# Nanobody variants against a putative Bacteroidales metallo-hydrolase

The site on this putative metallo-hydrolase from Bacteroidales mixes aromatic and aliphatic side chains with polar and charged groups. A nanobody must cover the hydrophobic surface without leaving polar neighbors buried and unpaired. All structures and effects described here come from computation, not experiment.

Target sequence: MELYKVVNSIFTSYTYILPVGEKECWLVDCGDIDKVIEAGWKVKGVLLTHVHFDHIYGLNELMKYMPNVVVYTNTEGQQALQNPKWNFSEYHLDQPNFVFDRPDAVRVIEKECWISLDSVLSVFVLFTPGHENSCLSFVIDNMLFTGDSYIPGVNVVTILPRSNKEEAAFSLDRLRKLEESGFIICPGHLV

Starting nanobody: EVQLVESGGGLVQAGGSLGLSCSASGLTDDILLMGWYRQAPGKQREFVARITRGGVTTYADTVKGRFTISRDNAKNTVYLQMNSLKPEDTAVYYCSSTLAGGITYWGQGTLVTVSS

Predicted starting complex, target first:
């Protein structure tokens, strides 16, 4: 599968574009959504690696253009989408607080499982908490989308209110073992 | 826990072909990746081929175009078709399975000998 990506303007996070048809895609995270729209993509849904502002800030604008988009996260991410303190938008003084306008569009993943995206892509969802408790990782083809749970060459940030150092170490060890087995890491940030 | 059983090894002349298979049993529900590695005498184990559950394949440069990996997800079985064999392909071939938890299980290995 050909993978496209946007280097977002906030903290150089990534928005990944997963093609599923002619000019149709799913996203992994959602930052500078204007670049996705300007490239002519029709977004079918979003997979959130975690619910921090720099990975989600494009969601409300996306929903205005494409109101039928679905958003996948876990239970903790669903809550954080409604809480500027938990999604860290409150700490971006140069940006408005973030509250997701379409909670009805959220699909909650409660356990590790396979999910099908438009009968085209199969995604295995890993629960990789530690950086914070909404952290998920996604296995798609030979790619592993790790968000901020694993960025090659960078220590995992575990000093945040929702962080857990022991969980982060366990999640990182698991993700590194998958990398060693042949998966290509698609991290949450340009380093 | 997953157990892997290889079969199909043996003696073959250079230029010949051989098919390997490997069956996985046990707790196989979360196998993400299956593959083949090989180890020649006095050398380190090296990657040969791998295949994802969805059928995405990766090959070592030394075997690309000659070897074909495939899998049958219903049987939890991976295959390696080896064509145009060379004496340097002589090795013990190991099957691997990597689970979602990050754990990789290995088979006992099957010897392939390619005579000149």
């Amino acid at each position: 599968m050909e993978l496209y990506k946007v280097v977002n303007s906030i903290f150089t996070s990534y928005t990944y574009i997963l093609p599923v048809g002619e000019k149709e895609c799913w996203l992994v995270d959602c930052g500078d959504i204007d670049k996705v729209i300007e490239a002519g993509w029709k977004v079918k849904g979003v997979l959130l690696t975690h619910v921090h502002f720099d990975h989600i800030y494009g969601l409300n604008e996306l929903m205005k253009y494409m109101p039928n988009v679905v958003v996948y996260t876990n239970t903790e991410g669903q809550q954080a989408l409604q809480n500027p303190k938990w999604n860290f938008s409150e700490y971006h003084l140069d940006q408005p607080n973030f509250v997701f306008d379409r909670p009805d569009a959220v699909r909650v993943i409660e356990k590790e499982c396979w999910i099908s995206l438009d009968s085209v892509l199969s995604v295995f969802v890993l629960f990789t908490p530690g950086h914070e408790n909404s952290c998920l990782s996604f296995v798609i083809d030979n790619m592993l989308f790790t968000g901020d749970s694993y960025i090659p060459g960078v220590n995992v940030v575990t000093i945040l209110p929702r962080s857990n150092k022991e969980e982060a170490a366990f999640s990182l060890d698991r993700l590194r073992k998958l990398e060693e087995s042949g998966f290509i890491i698609c991290p949450g940030h340009l380093v | 826990e997953v157990q892997l059983v290889e079969s199909g090894g043996g003696l073959v002349q250079a230029g010949g072909s051989l098919g390997l298979s490997c069956s996985a049993s046990g707790l196989t529900d979360d196998i993400l990746l299956m593959g083949w590695y090989r180890q020649a005498p006095g050398k380190q184990r090296e990657f040969v081929a791998r295949i994802t559950r969805g059928g995405v394949t990766t090959y070592a440069d030394t075997v690309k175009g000659r070897f074909t990996i495939s899998r049958d997800n219903a049987k939890n079985t991976v295959y390696l078709q080896m064509n145009s064999l060379k004496p340097e392909d002589t090795a013990v071939y190991y099957c691997s399975s990597t689970l979602a938890g990050g754990i990789t299980y290995w088979g006992q290995g099957t010897l392939v000998t390619v005579s000149s």

Numbering runs sequentially along each chain, without an antibody scheme. Changed residues are always the binder's, and the residues they contact are the target's. The parent is the best design so far.

## 1. L32P and L99F

Binder L32 in CDR1 rests against target W114, F124, V139 and F183, while L99 in CDR3 grazes L178. With both changes, the parent is predicted to be the far better binder.

The variant has no reliable pose. Proline may distort CDR1 and shrink its hydrophobic contact, but the phenylalanine could also contribute.

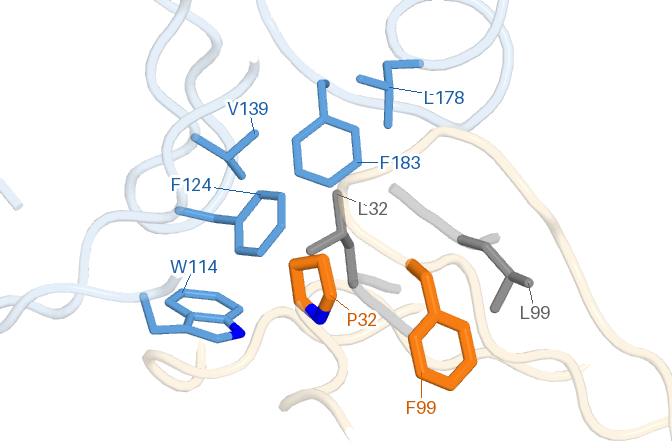
L32P and L99F with target W114, F124, V139, L178 and F183; old side chains are gray, new ones orange and target residues blue. The close-ups each come from a single predicted structure, whose polar contacts are dashed; the text follows the consensus of the predictions, so the two can differ.

## 2. T28I and R53H

T28 in CDR1 makes no lasting target contact, and R53 in CDR2 lies against W114. Modelled binding rises, and this variant becomes the parent.

I28 also lacks steady contact, and H53 stays against W114. Binder D29 gains a backbone hydrogen bond to W114, and L32 now reaches L178. The loops may seat better, although neither change can be credited alone.

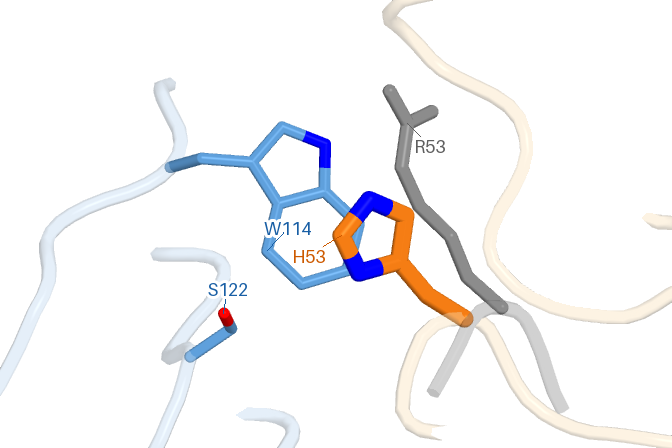
R53H with target W114 and S122.

## 3. V56A

V56 in CDR2 leans on target D141 and N142. The variant is probably indistinguishable from the parent in predicted binding and is not kept.

A56 makes a backbone hydrogen bond to D141, and binder T52 also bonds to D141, while binder T104 loses its bond to S181. The gains and losses may cancel.

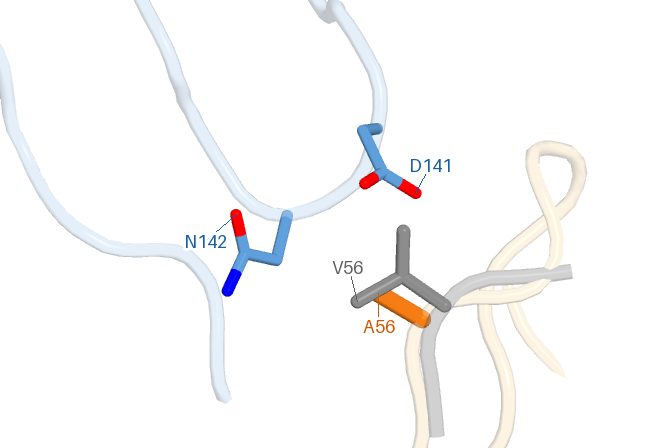
V56A with target D141 and N142.

## 4. D29S and G102P

D29 has a backbone hydrogen bond to W114, and G102 in CDR3 skims the target helix at R174, K177 and L178. The computed effect is strongly unfavorable.

S29 retains the bond and P102 presses against the helix, but the pose shifts, and binder T98 and T104 lose their hydrogen bonds to S181. Proline may displace CDR3, though its effect is not isolated.

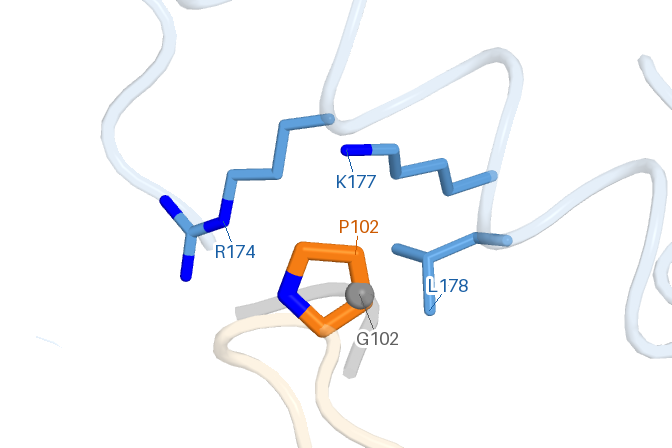
G102P with target R174, K177 and L178.

## 5. L33N and R50H

L33 in CDR1 covers target S181 and F183, and R50 in CDR2 contacts G182. Predicted affinity decreases sharply relative to the parent.

N33 hydrogen-bonds to the S181 backbone and still meets F183, while H50 only brushes S181 and G182. The new bond may not repay the loss of hydrophobic cover and arginine's reach.

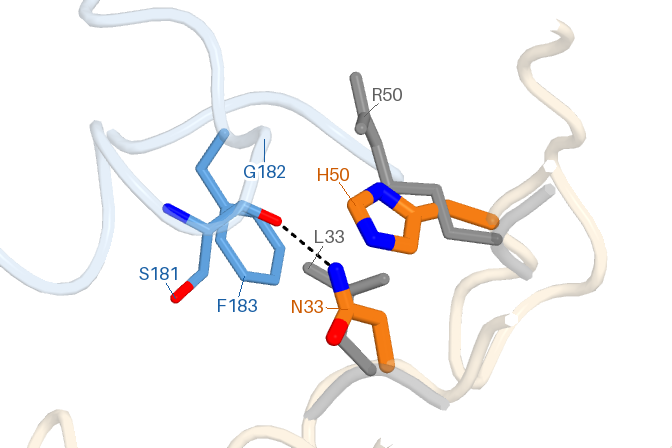
L33N and R50H with target S181, G182 and F183.

## 6. L32M and G102N

L32 sits among W114, F124, V139, L178 and F183, and G102 lies lightly against the helix. Expected affinity shows a steep decline from the parent.

No dependable pose emerges. Methionine is hydrophobic but lacks leucine's branched shape, and asparagine adds bulk beside the helix. Either could be responsible.

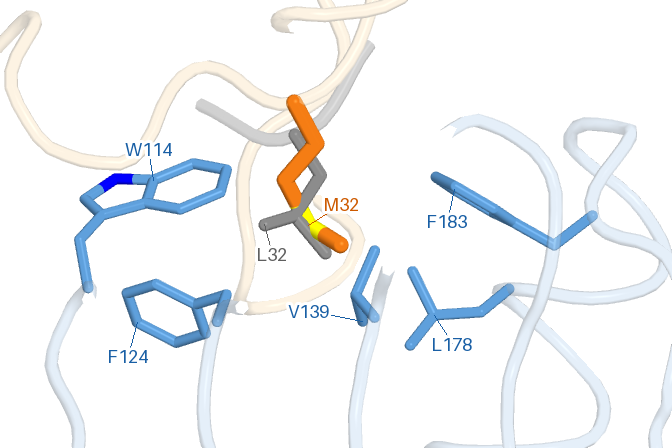
L32M with target W114, F124, V139, L178 and F183.

## 7. H53Y and G102H

H53 lies against W114, and G102 grazes R174, K177 and L178. With these changes, the parent is expected to bind far better than the variant.

The binder's placement becomes uncertain. Both changes add bulk, so crowding is plausible at either position.

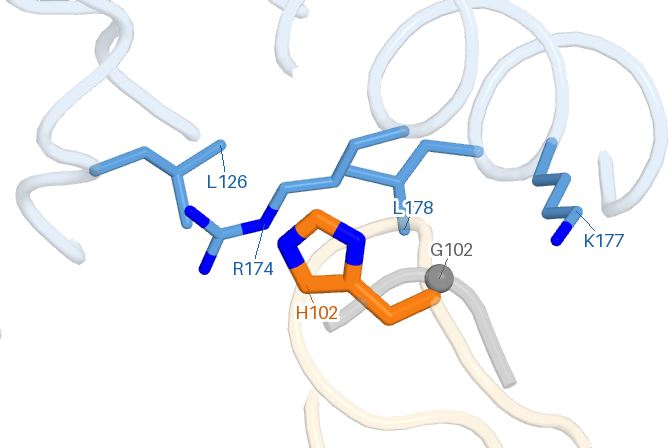
G102H, with the variant laid onto the parent's pose, beside target L126, R174, K177 and L178.

## 8. G102D

This change alone places an acid where glycine skims R174, K177 and L178. Modelled binding drops steeply.

Despite the nearby positive charges, no reliable pose forms. Proline, asparagine and histidine here also accompany large losses, suggesting that the loop needs glycine's small size or backbone freedom. Only aspartate is tested alone.

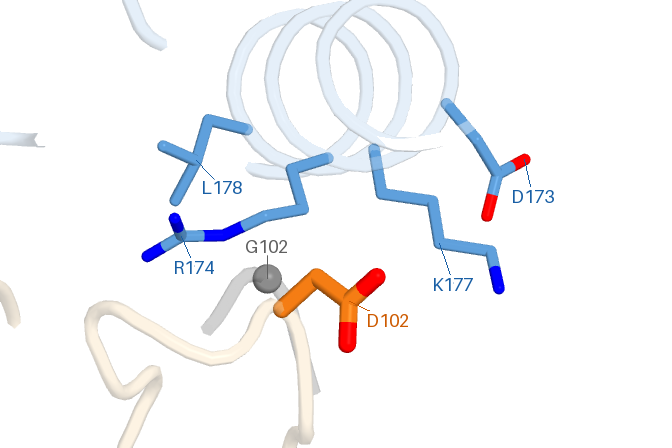
G102D with target D173, R174, K177 and L178.

## 9. L32F

L32 contacts the hydrophobic cluster of W114, F124, V139, L178 and F183. The variant is predicted to bind far more loosely than the parent.

It has no well-defined pose. Together with the proline and methionine variants, this isolated change suggests that the cluster selects for leucine's shape as well as its hydrophobicity.

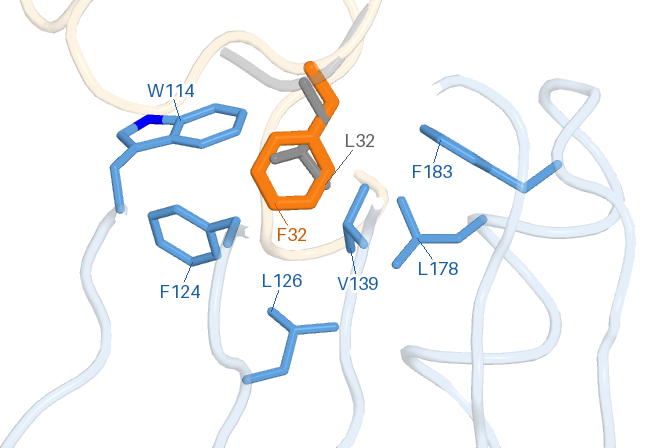
L32F with target W114, F124, L126, V139, L178 and F183.

## 10. L33Y

L33 rests on S181 and F183. The computed effect of tyrosine here is highly unfavorable.

The model cannot place the variant with confidence. Tyrosine is larger than leucine, and both it and the earlier asparagine are more polar, so a medium-sized aliphatic group probably fits best.

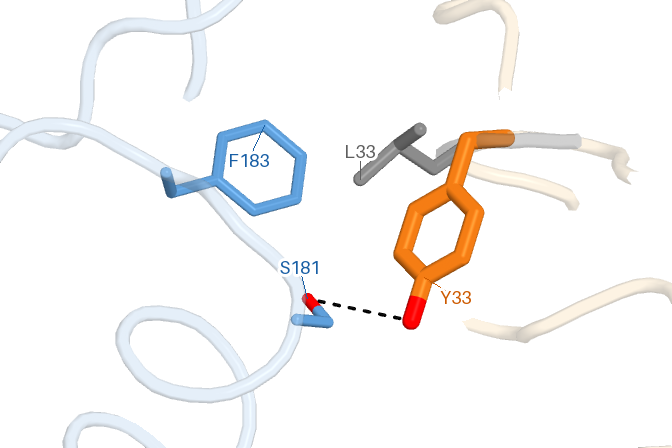
L33Y with target S181 and F183.

## 11. A100L

A100 in CDR3 touches F124 and forms a backbone hydrogen bond to R174. Predicted affinity falls far below the parent's.

No convincing pose remains. The space beside F124 probably accommodates a methyl group but not a leucine side chain.

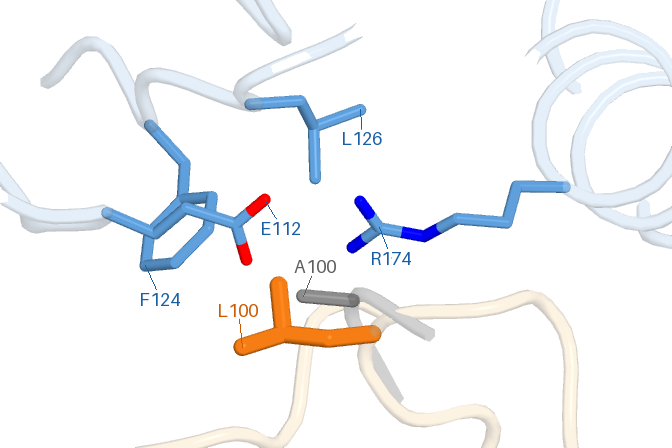
A100L with target E112, F124, L126 and R174.

## 12. I31L and L99Q

I31 in CDR1 has marginal contact with W114, as L99 does with L178. Expected affinity declines from the parent.

Both replacements stay marginal, and binder D30 moves against F124. The contacts do not explain the loss.

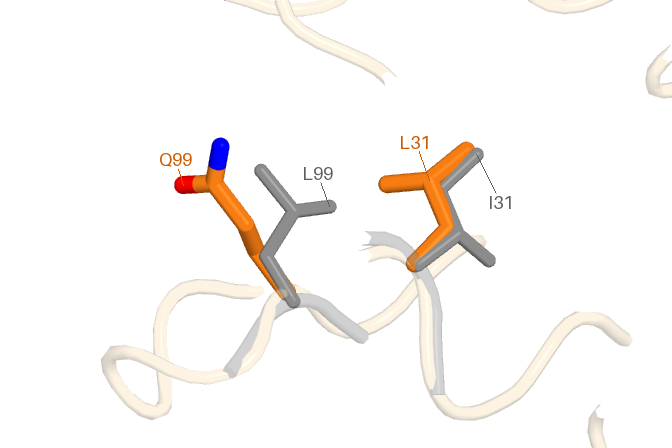
I31L and L99Q, with no target residue close enough to be drawn.

## 13. D30R

D30 in CDR1 only brushes F124. With arginine here, the variant is predicted to outperform the parent, and it is carried forward.

R30 forms a salt bridge with target E112. This pairing apparently outweighs both the like charge of nearby target R174 and the loss of binder T104's hydrogen bond to S181.

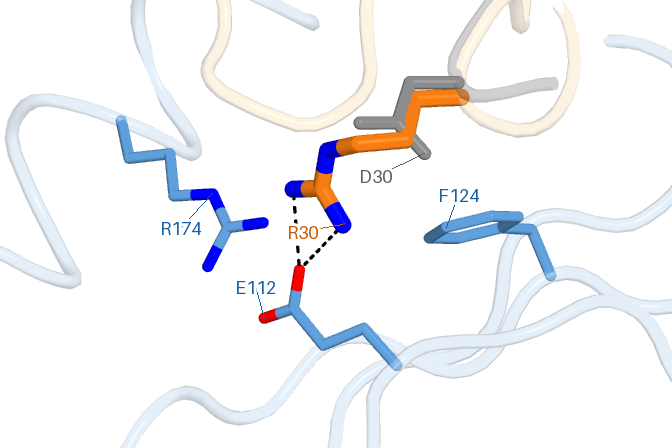
D30R with target E112, F124 and R174.

## 14. A100G

A100 provides a methyl group against F124 and a backbone bond to R174. Modelled binding drops, and the parent stays.

G100 keeps the bond but loses the F124 contact. With leucine apparently too large and glycine too small, alanine seems to match the available space.

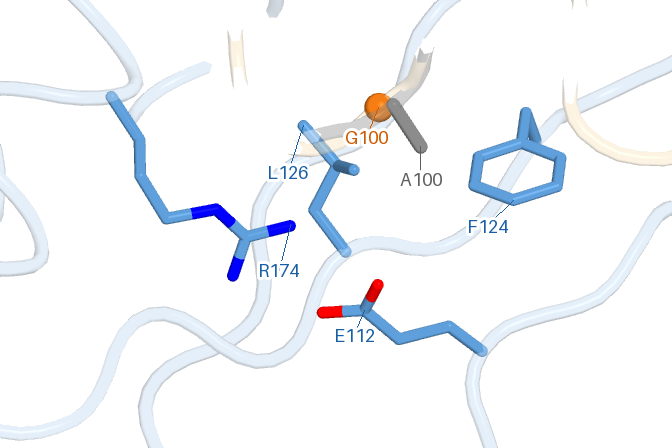
A100G with target E112, F124, L126 and R174.

## 15. G54N and G101S

G54 in CDR2 grazes D141, and G101 in CDR3 grazes R174. The variant is predicted to bind more tightly and becomes the parent.

N54 hydrogen-bonds to D141 and the S122 backbone, while S101 remains peripheral. An amide suits this polar edge and is the likelier source of the gain, though the changes are not separated.

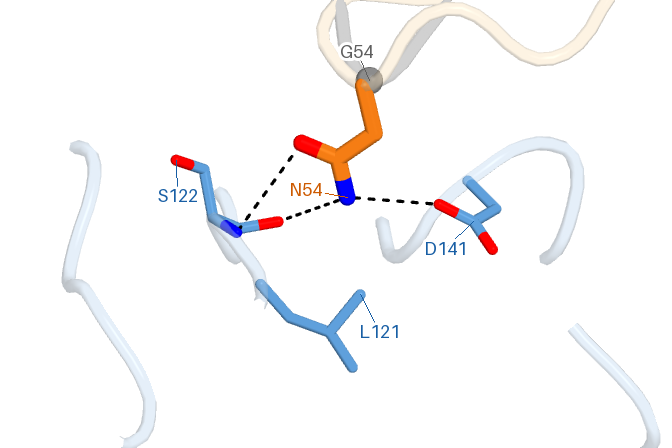
G54N with target L121, S122 and D141.

## 16. R50Y and S101G

R50 lies against G182, and S101 has slight contact with R174. The computed effect is unfavorable, and neither change is kept.

Y50 contacts N142 and hydrogen-bonds to the G182 backbone, but binder V56 loses contact with N142. G101 remains peripheral. The ring may displace its neighbor, or removing serine may carry its own cost.

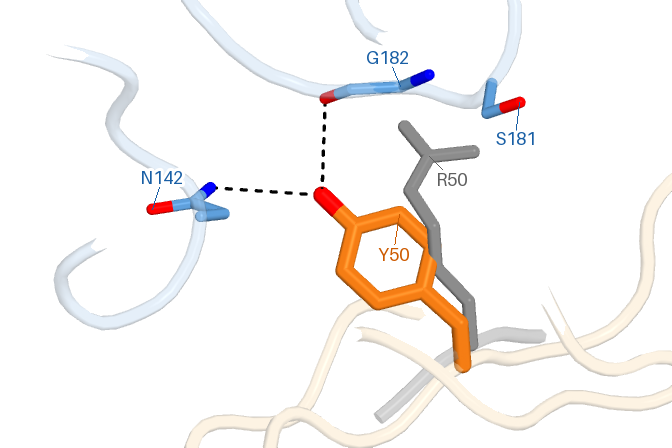
R50Y with target N142, S181 and G182.

## Final design and site preferences

The best design is variant 15, carrying T28I, D30R, R53H, G54N and G101S. It is predicted to bind far better than the starting nanobody, with a confidently modelled interface.

Final sequence: EVQLVESGGGLVQAGGSLGLSCSASGLIDRILLMGWYRQAPGKQREFVARITHNGVTTYADTVKGRFTISRDNAKNTVYLQMNSLKPEDTAVYYCSSTLASGITYWGQGTLVTVSS

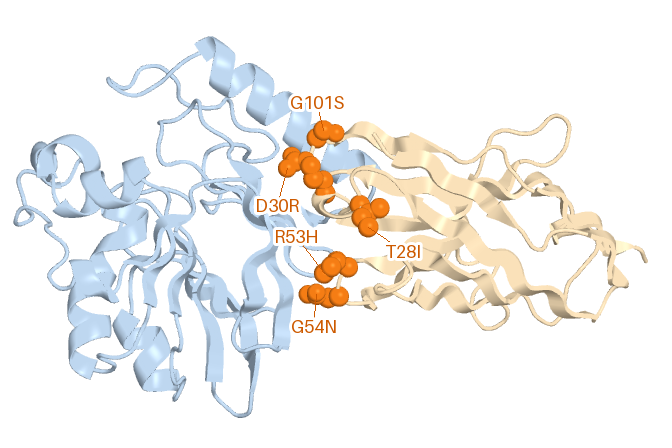
The final complex, with the target pale blue, the binder pale orange and side chains that differ from the start as orange spheres.

The predictions favor a closely fitted hydrophobic center: binder L32 against target W114, F124, L178 and F183, L33 over S181 and F183, and A100 beside F124. Binder H53 also contacts W114, and G102 leaves room beside the target helix.

Around this center, they favor polar groups with specific partners: a positive side chain at binder position 30 for target E112 and, less certainly, an amide at 54 for S122 and D141. Binder T98 bonds to S181, while backbone bonds link D29 to W114 and A100 to R174. Binder R50 stays against G182, and T52 and V56 cover D141 and N142, with alanine tolerated at 56.

The predictions disfavor aromatic rings at binder positions 32 and 33, a larger or smaller residue at 100, and probably any replacement of G102. They give little reason to add contacts at the expense of existing ones.